User: The target is a BACON domain-containing protein from Sphingobacterium: MKSQIMQILNRNKSFYLIVLLCAIFFSSCEKDQHVKPQVGTFDLVHEIPASIPAAGGSYALTIDATTNAFWIEAAAEANWVTISRKYGSAKVTQQVIVAKNNTSAERTATVLVKSTNGESVSLVFKQQK

The starting design is a 63-residue minibinder: SRRERIARIMANPELRRSNLEVARHARRDRRAAAGLPEEEEEELNEEEEEELLEEVYDDVFPP

Modelled complex:
């Protein structure tokens, strides 16, 4: 292996490695007012109705967090909403299950879908009595 | 494979950062659910980061 290959690797790959490492390092230094939303995708699409029947249901939820992974936070009071995939790093599609409302009152739960880009989206489950 | 996906993640700085952040959340939740004490967050070296991704792999990545 001769110096020409090392130079090409050093020029192209070392430059990319140095730039990538510097970008990570400089991203920590760049947390000033110039930093805006992080690069990548965070899209959320769902079929949750504004008013969920008392019988409950199964509703599609798709989170596309390519390069901006996600996690889901739900309070203990939201135990009547079941989310099987609470973490992800790409496009995830699942069915969210809403249990039958056996209470005598309407109930509401709010679930937060959070992204590594710092964004947060609320999913509101309002269920009829 | 699982190993190959982790290697691709570790080779891409954006994927490494985001997947490790979500993996830390998944491990924290797993430990809380098991009744284990919370661990103090510390800087992880590359080998430790790969071990973290292995530990929570099924939580973060679909089959």
């Amino acid at each position: 292996m001769k110096s020409q290959i090392m130079q090409i690797l050093n020029r192209n790959k070392s430059f990319y490695l140095i730039v990538l490492l510097c970008a990570i390092f400089f991203s920590s230094c760049e947390k000033d007012q110039h930093v805006k939303p992080q690069v990548g995708t965070f899209d959320l699409v769902h079929e949750i109705p504004a008013s969920i029947p008392a019988a409950g249901g199964s509703y599609a939820l798709t989170i596309d967090a390519t390069t901006n992974a996600f996690w889901i936070e739900a309070a203990a009071e939201a135990n009547w909403v079941t989310i099987s995939r609470k973490y992800g790093s790409a496009k995830v599609t699942q069915q969210v299950i809403v249990a039958k409302n056996n209470t005598s009152a309407e109930r509401t739960a709010t679930v937060l879908v959070k992204s590594t880009n710092g964004e947060s989206v609320s999913l509101v489950f309002k269920q009829q009595k | 494979s699982r190993r190959e996906r982790i290697a691709r993640i570790m080779a891409n700085p954006e994927l490494r950062r985001s997947n490790l952040e979500v993996a830390r959340h998944a491990r924290r939740d797993r430990r809380a659910a098991a009744g284990l004490p919370e661990e103090e967050e510390e800087e992880l070296n590359e080998e430790e980061e790969e071990e973290l991704l292995e530990e929570v792999y099924d939580d973060v990545f679909p089959p």

Where do they meet?

Reply: The binder's second helix lies against target residues T67, A69, W71, Y87, S89 and T116. The end of its third helix and the following loop meet target R85, Y87 and G88. All structures and effects described here come from computation, not from experiment.

User: Does the binder mutant with H25→F and F61→Y outperform the starting design?

Reply: No, it is predicted to underperform badly. Originally, H25 rests against target W71 and the F61 backbone hydrogen-bonds to target R85. The mutant cannot be placed reliably, so its contacts offer no explanation.

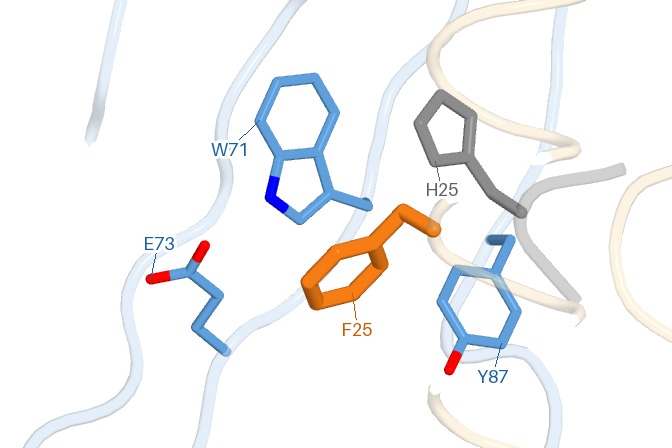
H25→F beside target W71, E73 and Y87, with the old side chain gray, the new one orange and target residues blue. In every panel, a dashed line is a polar contact in that particular model; the text counts only contacts that most of the models share.

User: Is H25→M with F61→Q expected to keep, gain or lose binding?

Reply: It is likely to lose binding. Both positions give up rings, including the one against target W71, but without a dependable pose the cause stays open. The starting design remains the parent sequence.

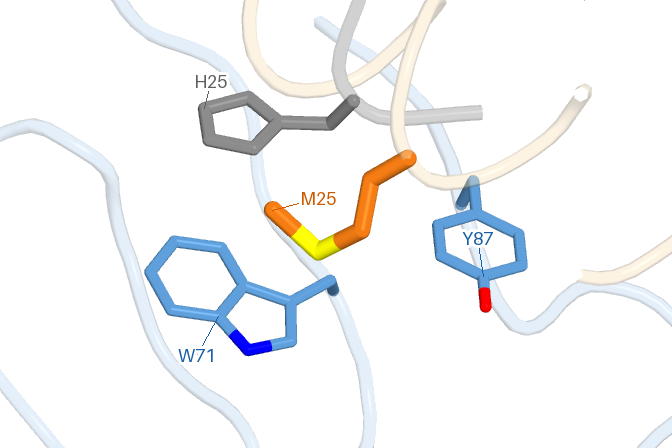
H25→M with target W71 and Y87.

User: Do E21→I and V60→I reduce affinity?

Reply: No, predicted affinity increases, and both enter the parent sequence. Position 21 still contacts target T116 and position 60 target G88, while binder V22 adds contact with target F70. Extra nonpolar surface may improve the fit, though neither substitution can be credited alone.

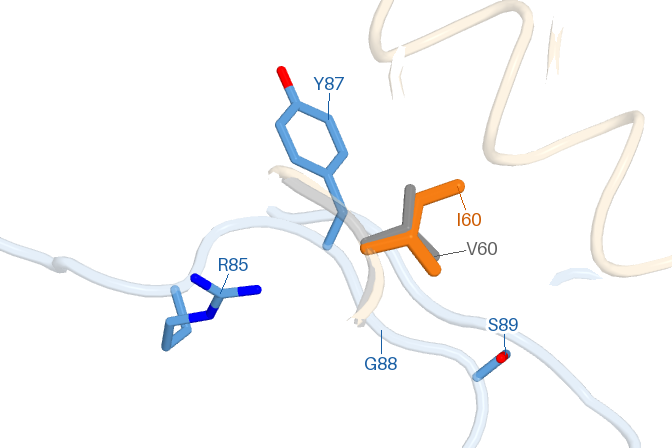
V60→I with target R85, Y87, G88 and S89.

User: Is the mutant with V22→S and P62→I a stronger or weaker binder than the parent sequence?

Reply: A much weaker one in the prediction, with no reliable pose. V22 nestles among target A69, F70 and Y87, whereas P62 only grazes target R85. A small, polar serine plausibly suits that hydrophobic patch poorly, although replacing proline may also matter.

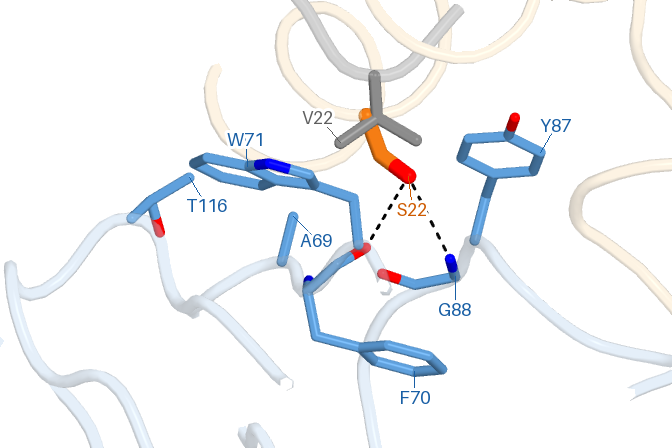
V22→S with target A69, F70, W71, Y87, G88 and T116.

User: How would I60→L change engagement with the target?

Reply: It greatly weakens predicted engagement. Isoleucine sits against target G88, while leucine only brushes target R85 and Y87. Binder D58 and D59 lose their backbone hydrogen bonds to R85, and V22 loses target F70. Since the two side chains are isomers, the position of the branch probably matters.

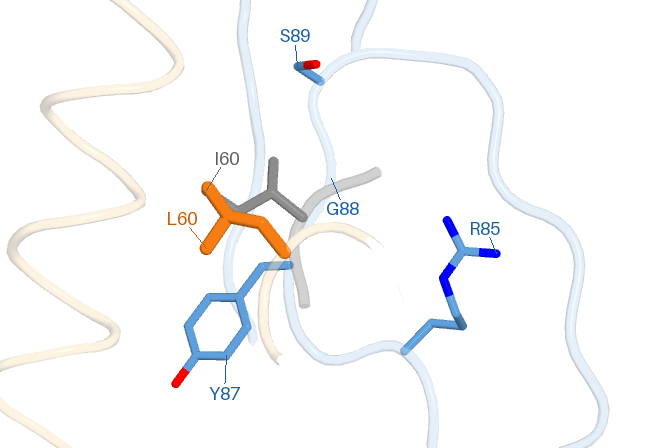
I60→L with target R85, Y87, G88 and S89.

User: Does H25→D with D29→F outperform the parent sequence?

Reply: No, it is computed to fall far short, with no trustworthy placement. The substitutions remove the ring against target W71 and the carboxylate that hydrogen-bonds to target Y87. Either loss could be responsible.

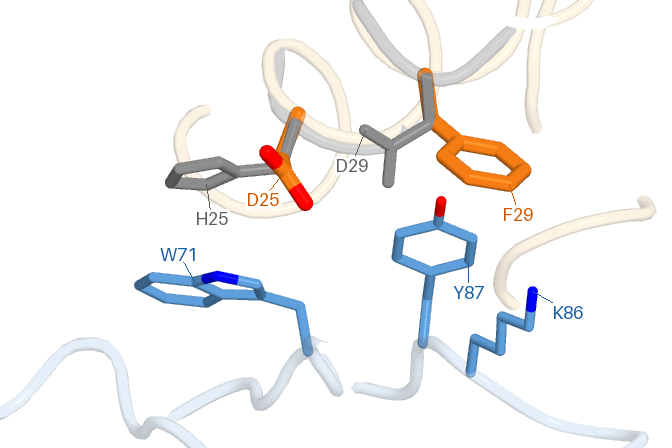
D29→F and H25→D laid onto the earlier design's pose, with target W71, K86 and Y87.

User: Should E14→Y keep, gain or lose binding?

Reply: It is expected to gain binding, and Y14 joins the parent sequence. Glutamate skims target T67, and tyrosine skims both T67 and target V39. Such faint contacts do not explain the gain.

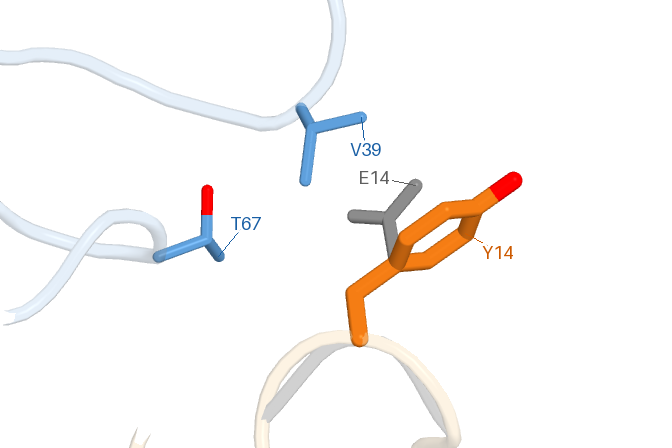
E14→Y with target V39 and T67.

User: Do Y14→E and F61→Y lower affinity?

Reply: Yes, modelled affinity decreases. Position 14 stays marginally in touch with target V39 and T67. Y61 leans on target S89, and the backbone bonds from binder 58, 59 and 61 to target R85 give way to one from I60. Undoing the favorable Y14 could account for the decline, leaving the effect of Y61 unclear.

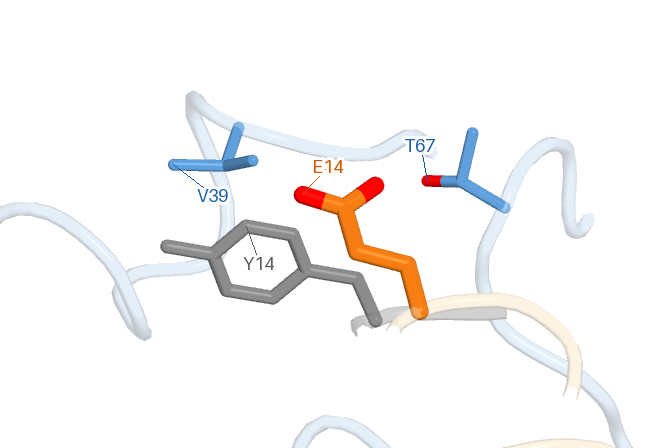
Y14→E with target V39 and T67.

User: Which describes S18→Q with F61→Q better, stronger or weaker?

Reply: Far weaker, by prediction. S18 hydrogen-bonds to the backbone of target T67, whereas Q18 bonds to target T116. Q61 bonds to and lies against target R85, replacing the backbone bond from F61. However, binder L15, V22 and I60 lose their packing with target T67, F70 and G88, respectively, which the new polar contacts apparently cannot offset.

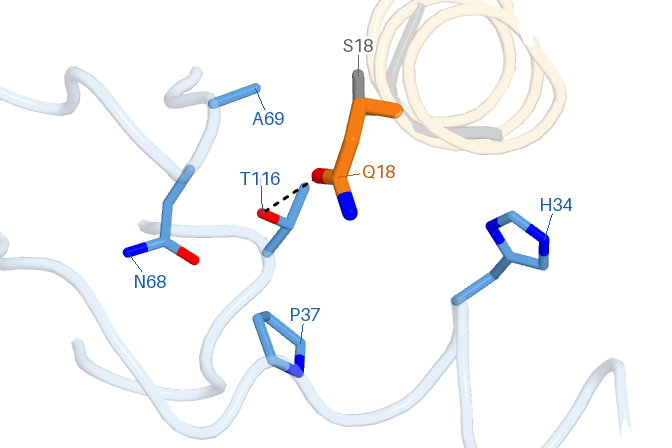
S18→Q with target H34, P37, N68, A69 and T116, the old binder laid onto the new pose.

User: What would Y14→A and I21→L do to engagement?

Reply: They weaken it in the model. A14 contacts target P37 in place of tyrosine's light touch on target V39 and T67, and L21 meets target T116 as isoleucine does. These contacts reveal no clear cause.

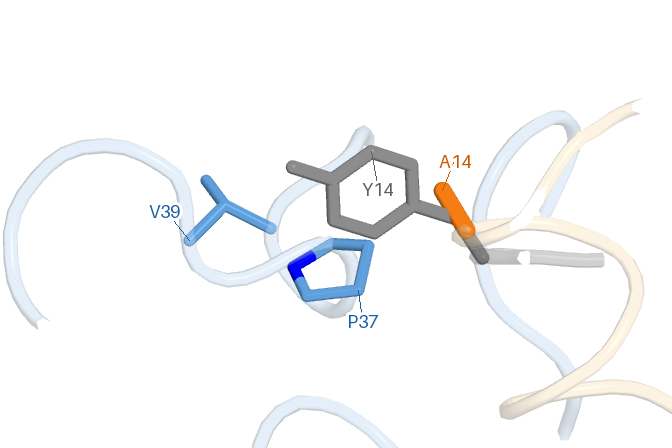
Y14→A with target P37 and V39.

User: Does D29→E with P62→D bind better than the parent sequence?

Reply: No, it is predicted to bind far worse. E29 keeps a hydrogen bond to target Y87 and adds a salt bridge with target K86, but stops packing against Y87. D62 loses proline's slight contact with target R85, and binder V22 loses target F70. The lost packing may outweigh the new charge pair.

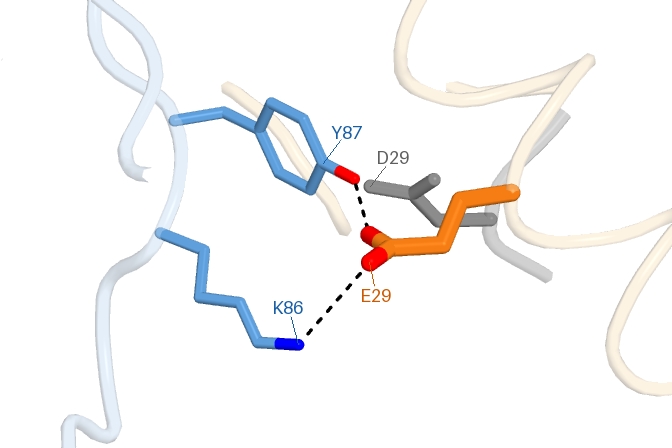
D29→E with target K86 and Y87.

User: Is binding likely to hold, rise or fall with S18→A and E49→I?

Reply: It is predicted to rise, and both substitutions are carried forward. A18 gives up the hydrogen bond to target T67 but fits against target N68 as well as T116, while binder F61 gains contact with target S89. Position 49 has no stable target contact either way, so alanine's fit is the more obvious explanation, though it is not isolated.

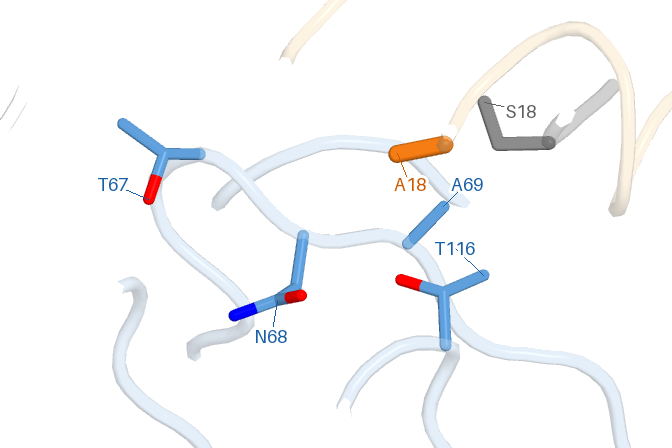
S18→A with target T67, N68, A69 and T116.

User: Do N12→Q and I60→M reduce affinity?

Reply: Yes, computed affinity drops sharply. Position 12 makes no lasting contact in either form. Methionine only grazes target G88, where isoleucine packs, and the binder shifts, losing the backbone bonds from D58, D59 and F61 to target R85. A long, flexible side chain may seat this segment poorly.

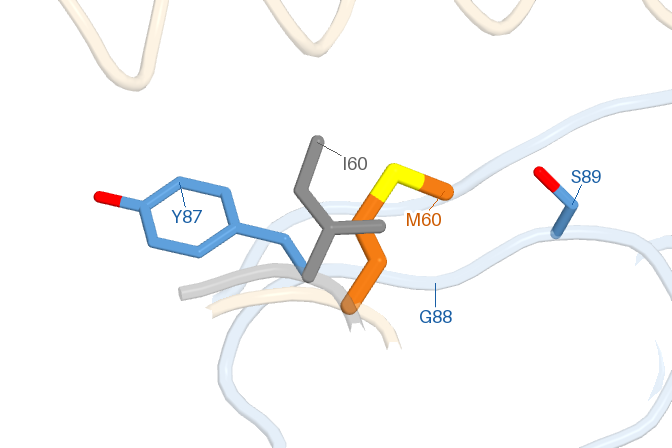
I60→M with target Y87, G88 and S89, the old binder laid onto the new pose.

User: Do N19→H and F61→Y make a stronger binder or a weaker one?

Reply: A stronger one, as modelled, and it becomes the parent sequence. Position 19 surrenders its hydrogen bond to target S89, while position 61 trades its backbone bond to target R85 for a bond to S89. The pose shifts, bringing binder Y14 against target V35 and Q38 and letting binder R17 bond to the V35 backbone. Y61 also appears in two unfavorable mutants, so its value may depend on its neighbors.

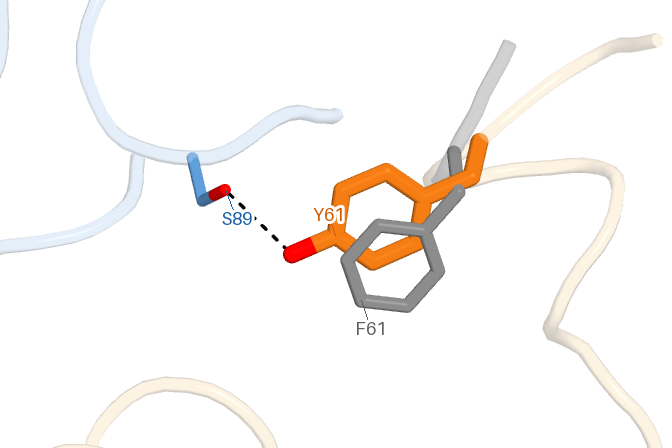
F61→Y with target S89, the old binder laid onto the new pose.

User: How does I60→Q affect engagement?

Reply: It severely weakens predicted engagement. In the parent sequence, I60 covers target G88 and its backbone bonds to target R85. The mutant has no credible pose. Glycine exposes the target's backbone, which probably favors a compact nonpolar partner over a flexible amide.

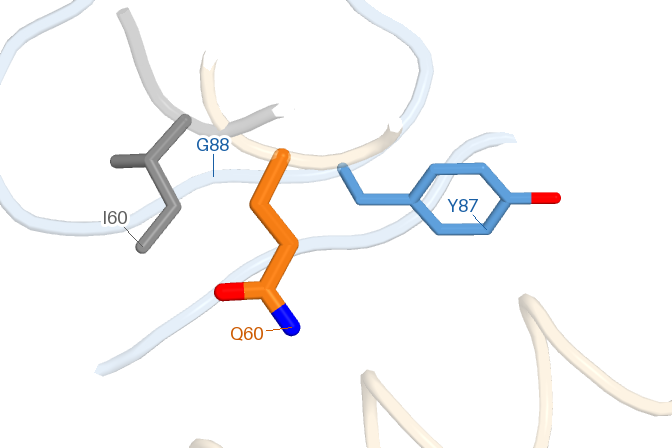
I60→Q with target Y87 and G88.

User: Does R17→N with H19→W outperform the parent sequence?

Reply: No, it is expected to underperform by a wide margin. R17 stretches along target V35, K36 and P37 and bonds to the backbones of V35 and target T116, whereas the shorter asparagine retains only V35. W19 presses against target G88 and S89, where histidine hardly reaches, while binder I60 loses G88 and Y61 loses its S89 bond. Tryptophan may be crowding them out.

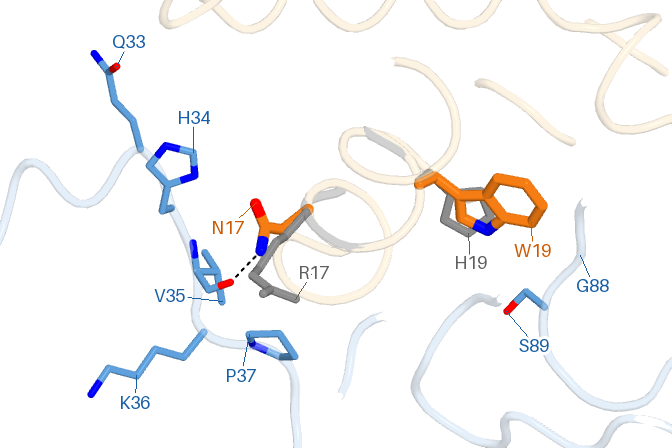
R17→N and H19→W with target Q33, H34, V35, K36, P37, G88 and S89.

User: Which design is best overall?

Reply: The one carrying E14→Y, S18→A, N19→H, E21→I, E49→I, V60→I and F61→Y. It is predicted to bind far better than the start, with a confidently modelled interface.

Its sequence is: SRRERIARIMANPYLRRAHLIVARHARRDRRAAAGLPEEEEEELNEEEIEELLEEVYDDIYPP

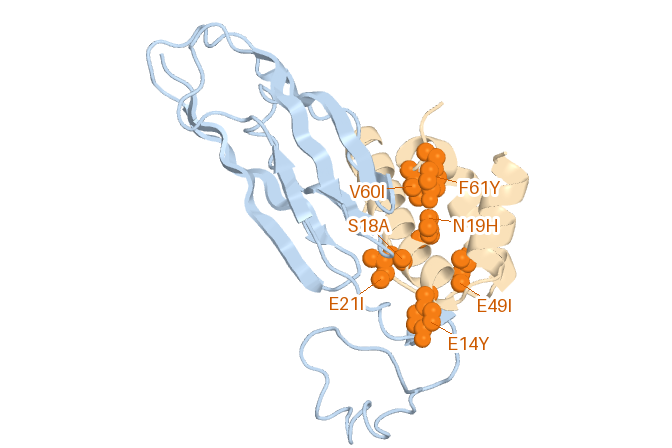
The final complex, with the target pale blue, the binder pale orange and side chains that differ from the start as orange spheres.

User: What does this target want from a binder?

Reply: The predictions favor compact nonpolar side chains along the binder's second helix: A18 and I21 at target T116, and V22 at target A69, F70 and Y87. They also favor keeping H25 against target W71 and D29 bonded to Y87, with an aromatic Y14 and a long R17 along the target loop around V35. Apart from Y14, the evidence for these comes from paired substitutions. Binder R16 and E43 form salt bridges with target D32 and K31, respectively, though their importance is untested.

The clearest preference is at binder position 60, for a beta-branched hydrophobic residue such as isoleucine over target G88, with the nearby binder backbone bonding to target R85. Beside it, Y61 is favored at target S89 when accompanied by H19.

The predictions disfavor leucine or glutamine at binder position 60, and probably methionine. They also argue, less directly, against serine at 22, tryptophan at 19, shortening R17, and adding polar contacts at the expense of packing.